# Side-chain replacements in a minibinder against an E2 ubiquitin-conjugating enzyme

Target, an E2 ubiquitin-conjugating enzyme from Pycnococcus provasolii: MSENITPSTLQKLLKEQKDLMNSPAEGIALEMNEDDVCVCHAIITGPAGTPYVGGSFKIRIVFGAEYPAVPPKGFFTTRIFHPNIAKTGDICVNTLKRDWKPDMGLRHILMVIRCLLIEPFPESALNDEAGKLLMEDYEAYASHARMMTSIHAMKKSNGADSAEENNDDDANGENNNNTGAAPEKMKKAKTDKKLEKKRSLKRL

Starting minibinder, 73 residues: MSKKEEKEFMLYVVRQFFRVLESNGNFSEEEKDELLDAFRDQFKDFKRDFPDDPDHERIVALFERFFERIIKR

Here is the predicted structure of the unmutated complex.
């Protein structure tokens, strides 16, 4: 990615990061990426009045070689139940496709993503289950979204880790702990309880 | 941003320019000139905004090393 960046694009990305740090947008925090300026990390706080409230959602935005003529790709790396966000984290919104404008900038890109949490577009859902539920039974949609938020987006050290996975699966999870790390003693206890619940669900 | 955060961001910018220069060894002469102009602007901003910074000489040396790498390439 950065191997194809031009000086002009590099300067533009860095200026956009500086502008966001100087004029923060509500509910949006930039995290600097020392490894590749073409991959931007941010945290969006779940907006009040949505089922995402109280959550912290990590976003990854990938700028290609033709930015800003071509829009970047956005991903939620924190799991979320939302019509326009795929289970893999891909974000689909017209502003970053058909309605893209080259002068939009990083701040606006992140604001559009935050607004998507406030006003989903269920008619063109990437997550069909979430889109269908939003249209047919708002309370069921909101309950599921709140549950996913509490499981995946409210941990203080929710690094998205790596994990990224969904394991749907149930597969066997790895047990939680790698062992070891002292700083997580409290979490370890909670995790043991959750692990037992997960095993129970897997038997179904 | 605080003054400390501004300085840290400026150093982040210099590191990103170094990384790109190391990764993209085939800049055209026009691209080298553009990068050189960007660094002159950063250096001018550093001198204007951080005239009494305790790390002033070390940071100036960072800018000078980057100028040398651009010219050499």
């Amino acid at each position: 990615m950065s191997e194809n960046i031009t000086p002009s694009t590099l300067q533009k990305l860095l200026k956009e990061q500086k502008d966001l740090m100087n004029s923060p947008a509500e509910g949006i925090a930039l995290e600097m990426n020392e490894d590749d300026v073409c991959v931007c990390h941010a945290i969006i706080t779940g907006p009040a009045g949505t089922p995402y409230v109280g959550g912290s959602f990590k976003i990854r935005i990938v700028f290609g070689a033709e930015y800003p003529a071509v829009p970047p790709k956005g991903f939620f790396t924190t799991r979320i139940f939302h019509p326009n966000i795929a289970k893999t984290g891909d974000i689909c919104v017209n502003t970053l496709k058909r309605d893209w404008k080259p002068d939009m900038g990083l701040r606006h890109i992140l604001m559009v993503i935050r607004c998507l949490l406030i006003e989903p577009f269920p008619e063109s859902a990437l997550n069909d289950e979430a889109g269908k539920l939003l249209m047919e039974d708002y309370e069921a949609y909101a309950s599921h979204a709140r549950m996913m938020t509490s499981i995946h987006a409210m941990k203080k050290s929710n690094g998205a880790d790596s994990a990224e996975e969904n394991n749907d699966d149930d597969a066997n999870g790895e047990n939680n702990n790698n062992t070891g790390a002292a700083p997580e003693k409290m979490k370890k206890a909670k995790t043991d309880k959750k692990l037992e619940k997960k095993r129970s669900l897997k038997r179904l | 941003m605080s003054k400390k955060e501004e300085k840290e961001f400026m150093l982040y910018v210099v590191r990103q320019f170094f990384r790109v220069l190391e990764s993209n060894g085939n800049f055209s002469e026009e691209e080298k000139d553009e990068l050189l102009d960007a660094f002159r602007d950063q250096f001018k901003d550093f001198k204007r905004d951080f005239p009494d910074d305790p790390d002033h000489e070390r940071i100036v040396a960072l800018f000078e090393r980057f100028f040398e790498r651009i010219i050499k390439r």

The site comprises the target's N-terminal segment, the helix carrying P7, L10, Q11, L14, K18 and M21, and the loop from M32 to V37. Binder helix 1 lies across the helix and loop, while binder helix 2 meets target P7, S8 and Q11. All structures and outcomes here are computed, not measured.

1. Against the target, the M10→A variant is predicted to perform on par with the starting design. Neither side chain holds a steady target contact, which may explain the tolerance. The starting design remains the running best.

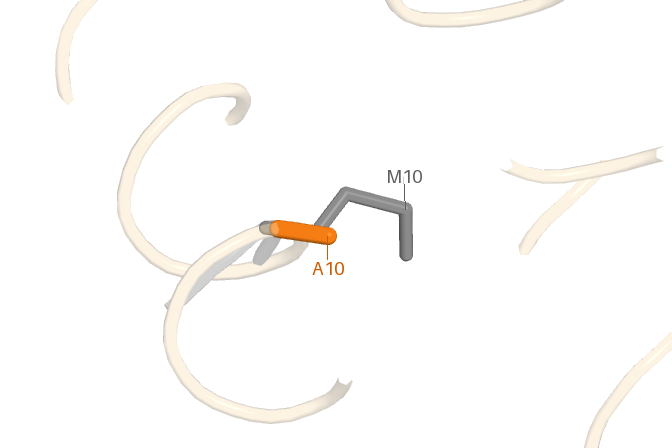
M10→A, with the old side chain gray and the new one orange; target residues, blue in close-ups, are too distant to appear here. Only one of the repeated predictions is pictured each time, with dashes for its possible hydrogen bonds; the discussion ignores those that don't recur across predictions.

2. When F9→Q is applied, binding is expected to weaken sharply. Binder F9, in helix 1, nestles among target Q17, K18, M21 and M32. The variant cannot be placed reliably, but polar glutamine is plausibly a poor substitute for a ring lying against two methionines. F9 stays.

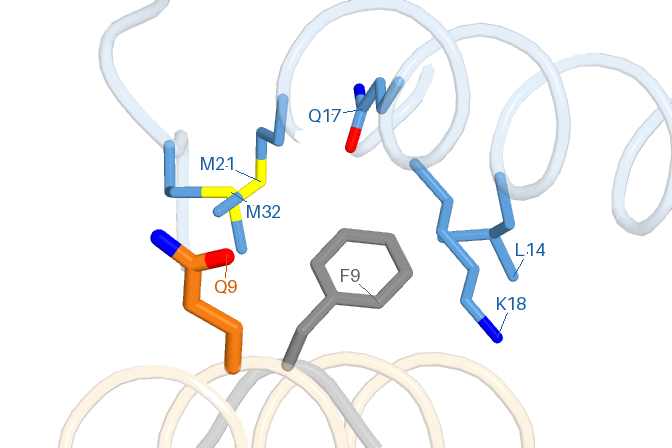
F9→Q, overlaid on the earlier pose beside target L14, Q17, K18, M21 and M32.

3. The F9→M/V20→A/E34→Q/L35→K mutant is predicted to bind far less avidly than the running best and is dropped. No dependable pose emerges. The set removes the F9 ring, shrinks a side chain touching target I5 and L10, and puts a charge where leucine meets target P7. Any of these could contribute.

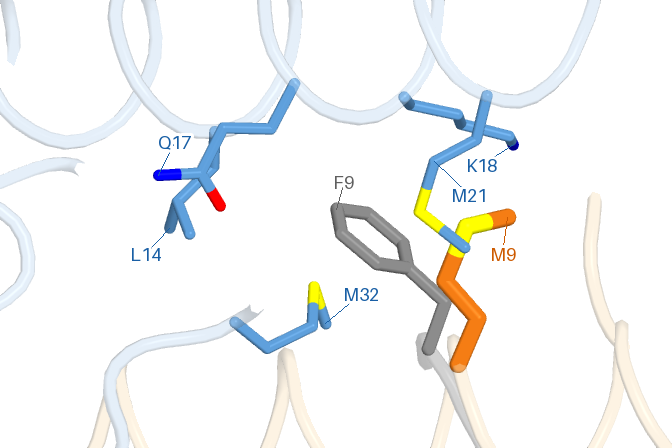
F9→M, overlaid on the earlier pose beside target L14, Q17, K18, M21 and M32.

4. After Y12→F/F17→L/S23→N/D37→E, modelled binding is much looser, and the set is discarded. The binder sits differently. Whereas F17 covers target L10, Q11 and L14, leucine only grazes L10, and position 12 loses its hydrogen bond to the target N33 backbone. Reduced helix coverage is a possible cause, though no replacement is isolated.

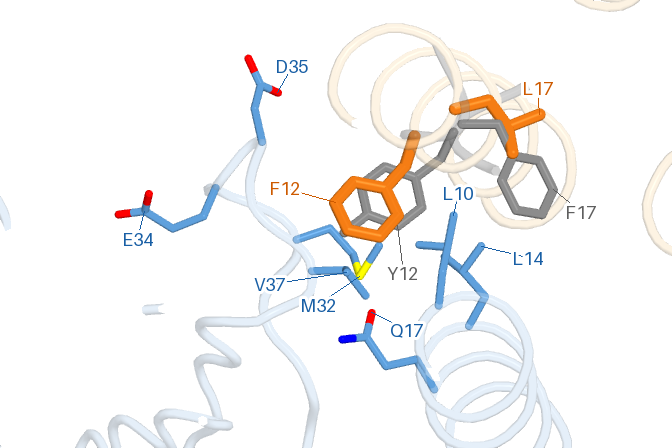
Y12→F and F17→L, with target residues including L10, L14, M32 and V37.

5. The E34→I variant is predicted to outperform the running best and takes its place. In helix 2, glutamate touches target P7 and S8 and hydrogen-bonds to the S8 backbone. Isoleucine gives up that bond but extends the packing to target Q11, suggesting that nonpolar bulk suits this spot. As the pose shifts, binder R15 gains a salt bridge to target D35, and binder Y12 moves from target N33 and E34 to Q17 and V37.

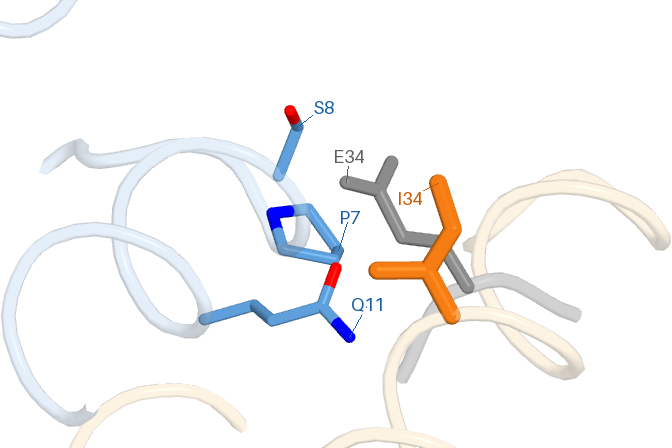
E34→I, with target P7, S8 and Q11.

6. With V13→M applied, computed binding weakens, so V13 stays. Both side chains reach from helix 1 to target L14, but the pose moves and binder D45 loses its salt bridge to target K18, which pairs with binder E6 instead. Compact valine may fit the space better.

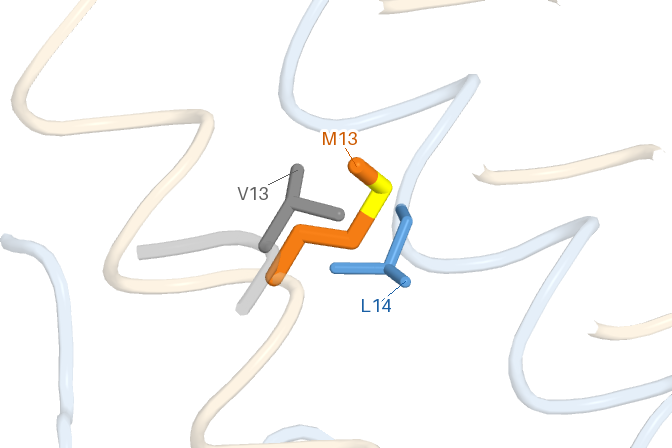
V13→M, with target L14.

7. The Y12→F/Q16→N/E22→R/Q42→F mutant is expected to bind much as the running best does and is not adopted. F12 loses tyrosine's hydrogen bond to target Q17, N16 preserves the bonds to the target D35 and V37 backbone, and R22 makes no steady contact. F42 exchanges a backbone hydrogen bond for packing against target L14, K15 and K18. Gains and losses may cancel.

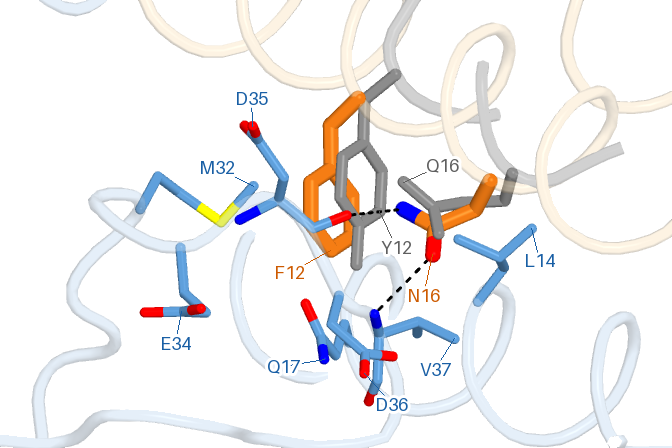
Y12→F and Q16→N, with target residues including L14, Q17, M32, D35 and V37.

8. After I34→L, the binder is predicted to bind more loosely, and I34 is retained. Leucine still touches target P7 and S8 but misses Q11. Because the two side chains are isomers, shape appears to matter here as well as hydrophobicity.

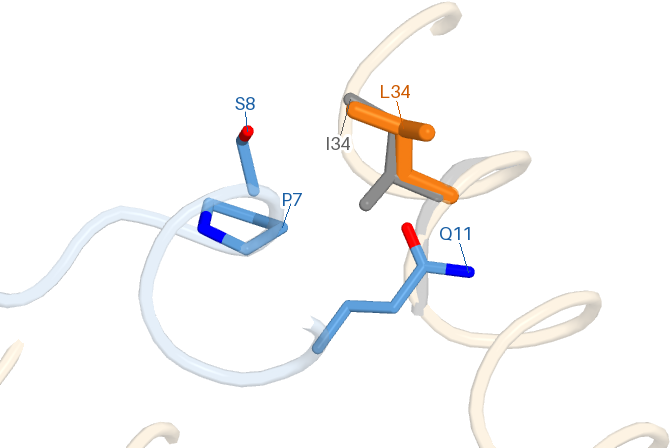
I34→L, with target P7, S8 and Q11.

9. Against the target, the V20→M variant performs better in the prediction and becomes the running best. Valine, in helix 1, touches only target L10, whereas methionine also reaches I5, T6 and P7. Its longer, flexible chain probably fills nonpolar space at the start of the target helix.

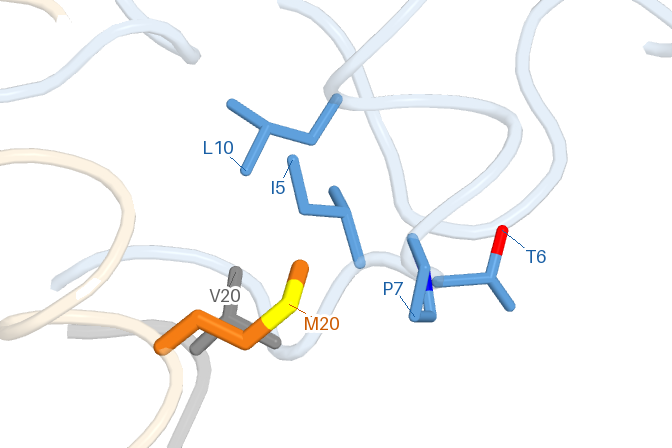
V20→M, with target I5, T6, P7 and L10.

10. When A38→L is applied, modelled binding weakens greatly, so A38 stays. Both residues meet target Q11 from helix 2, but the binder shifts and helix 1 loses polar links to target Q17, D35 and V37. The larger side chain may act as a wedge where the helices approach closely.

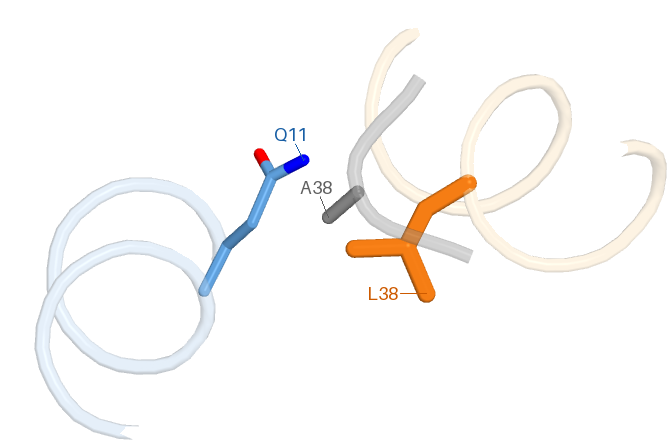
A38→L, with target Q11.

11. The Q16→I/F17→W/F18→M/L62→I mutant is predicted to bind far less avidly and is set aside. Tryptophan covers more of the target helix than F17, but I16 cannot make glutamine's hydrogen bonds to the target loop, and salt bridges to target D35 and D36 vanish. Positions 18 and 62 have no steady target contact. Lost loop anchoring or crowding by tryptophan could be responsible.

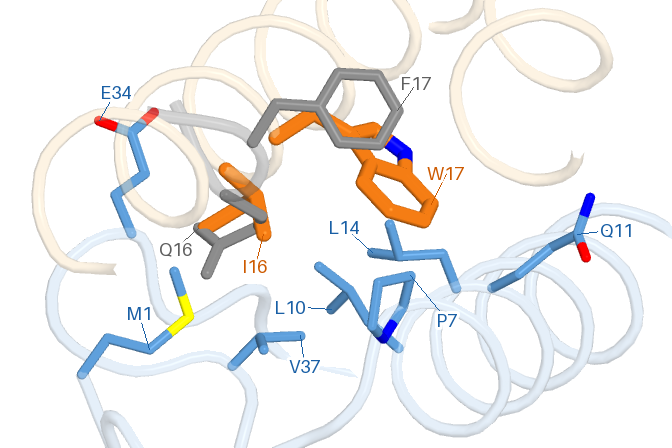
Q16→I and F17→W, with target residues including P7, L10, Q11, L14 and V37.

12. After Y12→F alone, the binder is expected to bind as before, and Y12 is kept. Phenylalanine loses the hydrogen bond to target Q17 but still rests against target L14, M32 and V37, adding D35 and D36. The hydroxyl therefore seems dispensable.

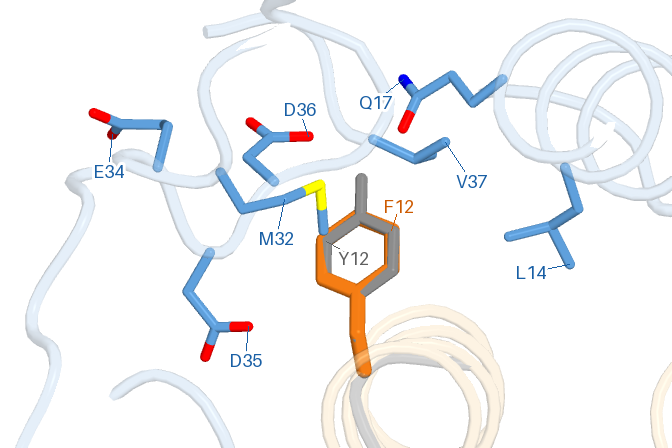
Y12→F, with target residues including L14, Q17, M32 and V37.

13. The S23→Q variant is predicted to match the running best, which stands. Either side chain only brushes target N4 from late in helix 1, so the extra length apparently adds little.

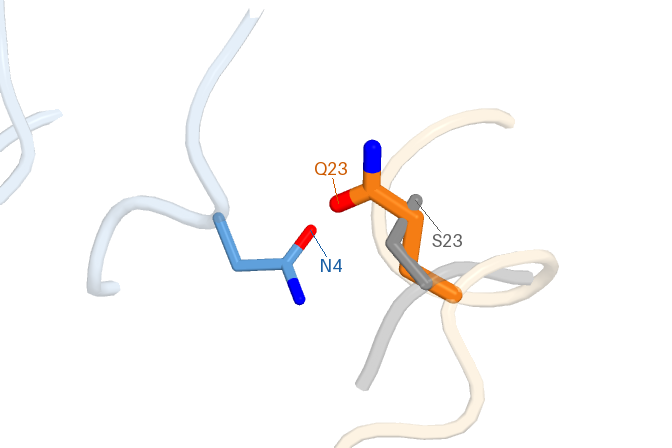
S23→Q, with target N4.

14. With M20→T applied, binding is expected to weaken, and M20 stays. Threonine keeps target I5 and L10 but loses T6 and P7. Like valine, it is short and branched, supporting the inference that this position needs reach.

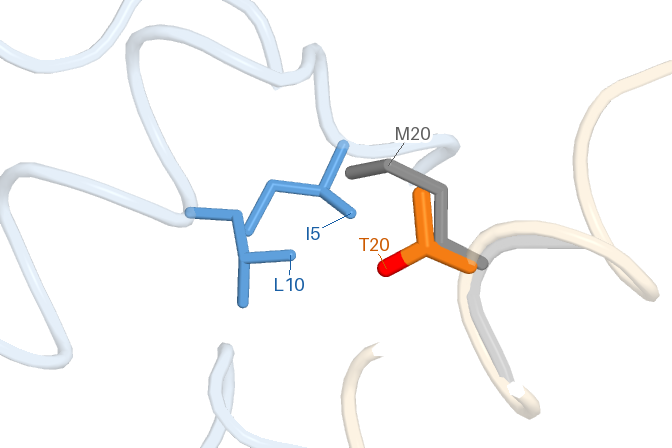
M20→T, with target I5 and L10.

15. The E31→N mutant is computed to bind far less avidly than the running best, so E31 is retained. Both residues touch target P7 from helix 2, and that contact does not explain the result. The shifted pose loses the same polar links to target Q17, D35 and V37 as in variant 10.

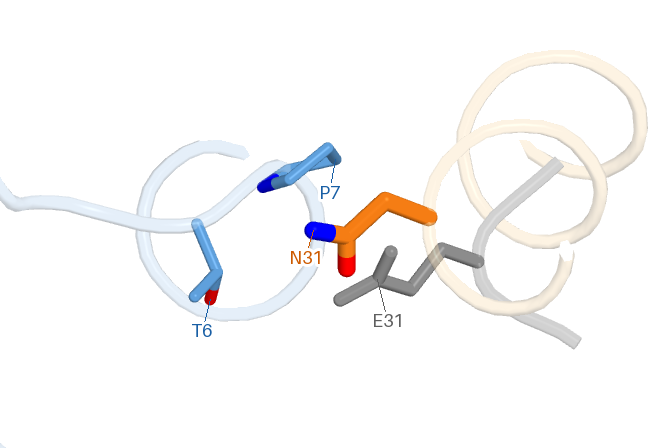
E31→N, with target T6 and P7.

16. After E31→I/L35→F/A38→Q/Q42→Y, predicted binding is much looser, and the set is rejected. The original residues line helix 2, facing the target helix from P7 to K18. The variant has no reliable placement. Added bulk may obstruct this face, and the result fits the sensitivity already seen at positions 31 and 38.

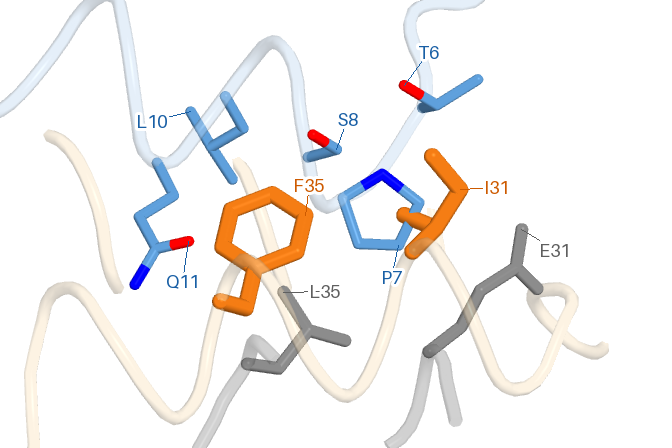
L35→F and E31→I, overlaid on the earlier pose beside target T6, P7, S8, L10 and Q11.

17. Against the target, the S2→N/E6→Q/Q16→N/N24→R variant is predicted to perform better and becomes the running best. N2 and Q6 hold no steady target contact. N16 keeps the hydrogen bond to the target V37 backbone, loses the one to D35, and packs against target M1 in place of L10. R24 trades a bond to the target I5 backbone for light contact with target N4 through P7. Binder M1 also gains a backbone hydrogen bond to target N22. No single replacement can be credited.

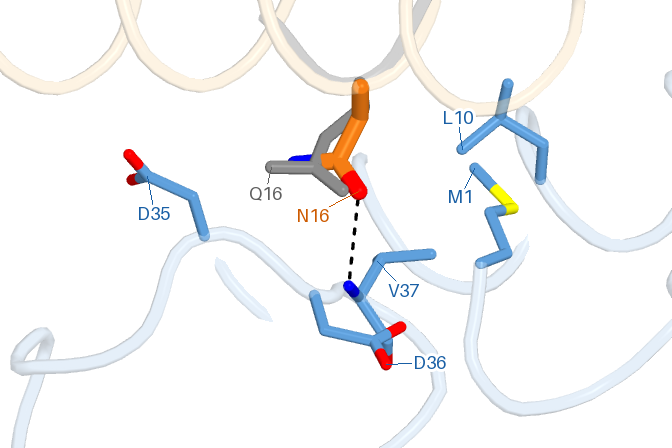
Q16→N, with target M1, L10, D35, D36 and V37.

Variant 17 is the overall best. It carries S2→N/E6→Q/Q16→N/V20→M/N24→R/E34→I, has a confidently modelled interface, and is predicted to be far better than the starting design.

Final sequence: MNKKEQKEFMLYVVRNFFRMLESRGNFSEEEKDILLDAFRDQFKDFKRDFPDDPDHERIVALFERFFERIIKR

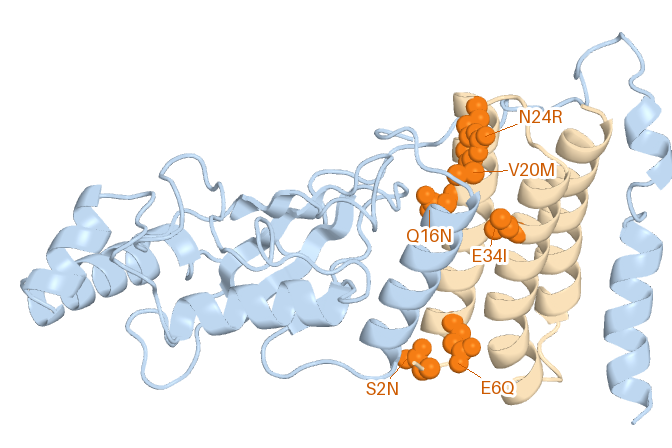
The final complex, with the target pale blue, the binder pale orange and side chains that differ from the start as orange spheres.

For this target, the predictions favor a closely fitted nonpolar face against the N-terminal helix. On binder helix 1, that means phenylalanine at 9 against target M21 and M32, either tyrosine or phenylalanine at 12, compact valine at 13, and long, flexible methionine at 20. On helix 2, they favor isoleucine at 34, small alanine at 38 and retention of E31. Binder F17 and L35 also pack here, although they are changed only in combinations.

At the target's acidic loop, the favored design is polar: an amide at binder position 16 bonds to the backbone, and binder R15 and R19 engage target D35. The predictions disfavor glutamine at 9, extra bulk at 13 or 38, short side chains at 20, asparagine at 31 and leucine at 34.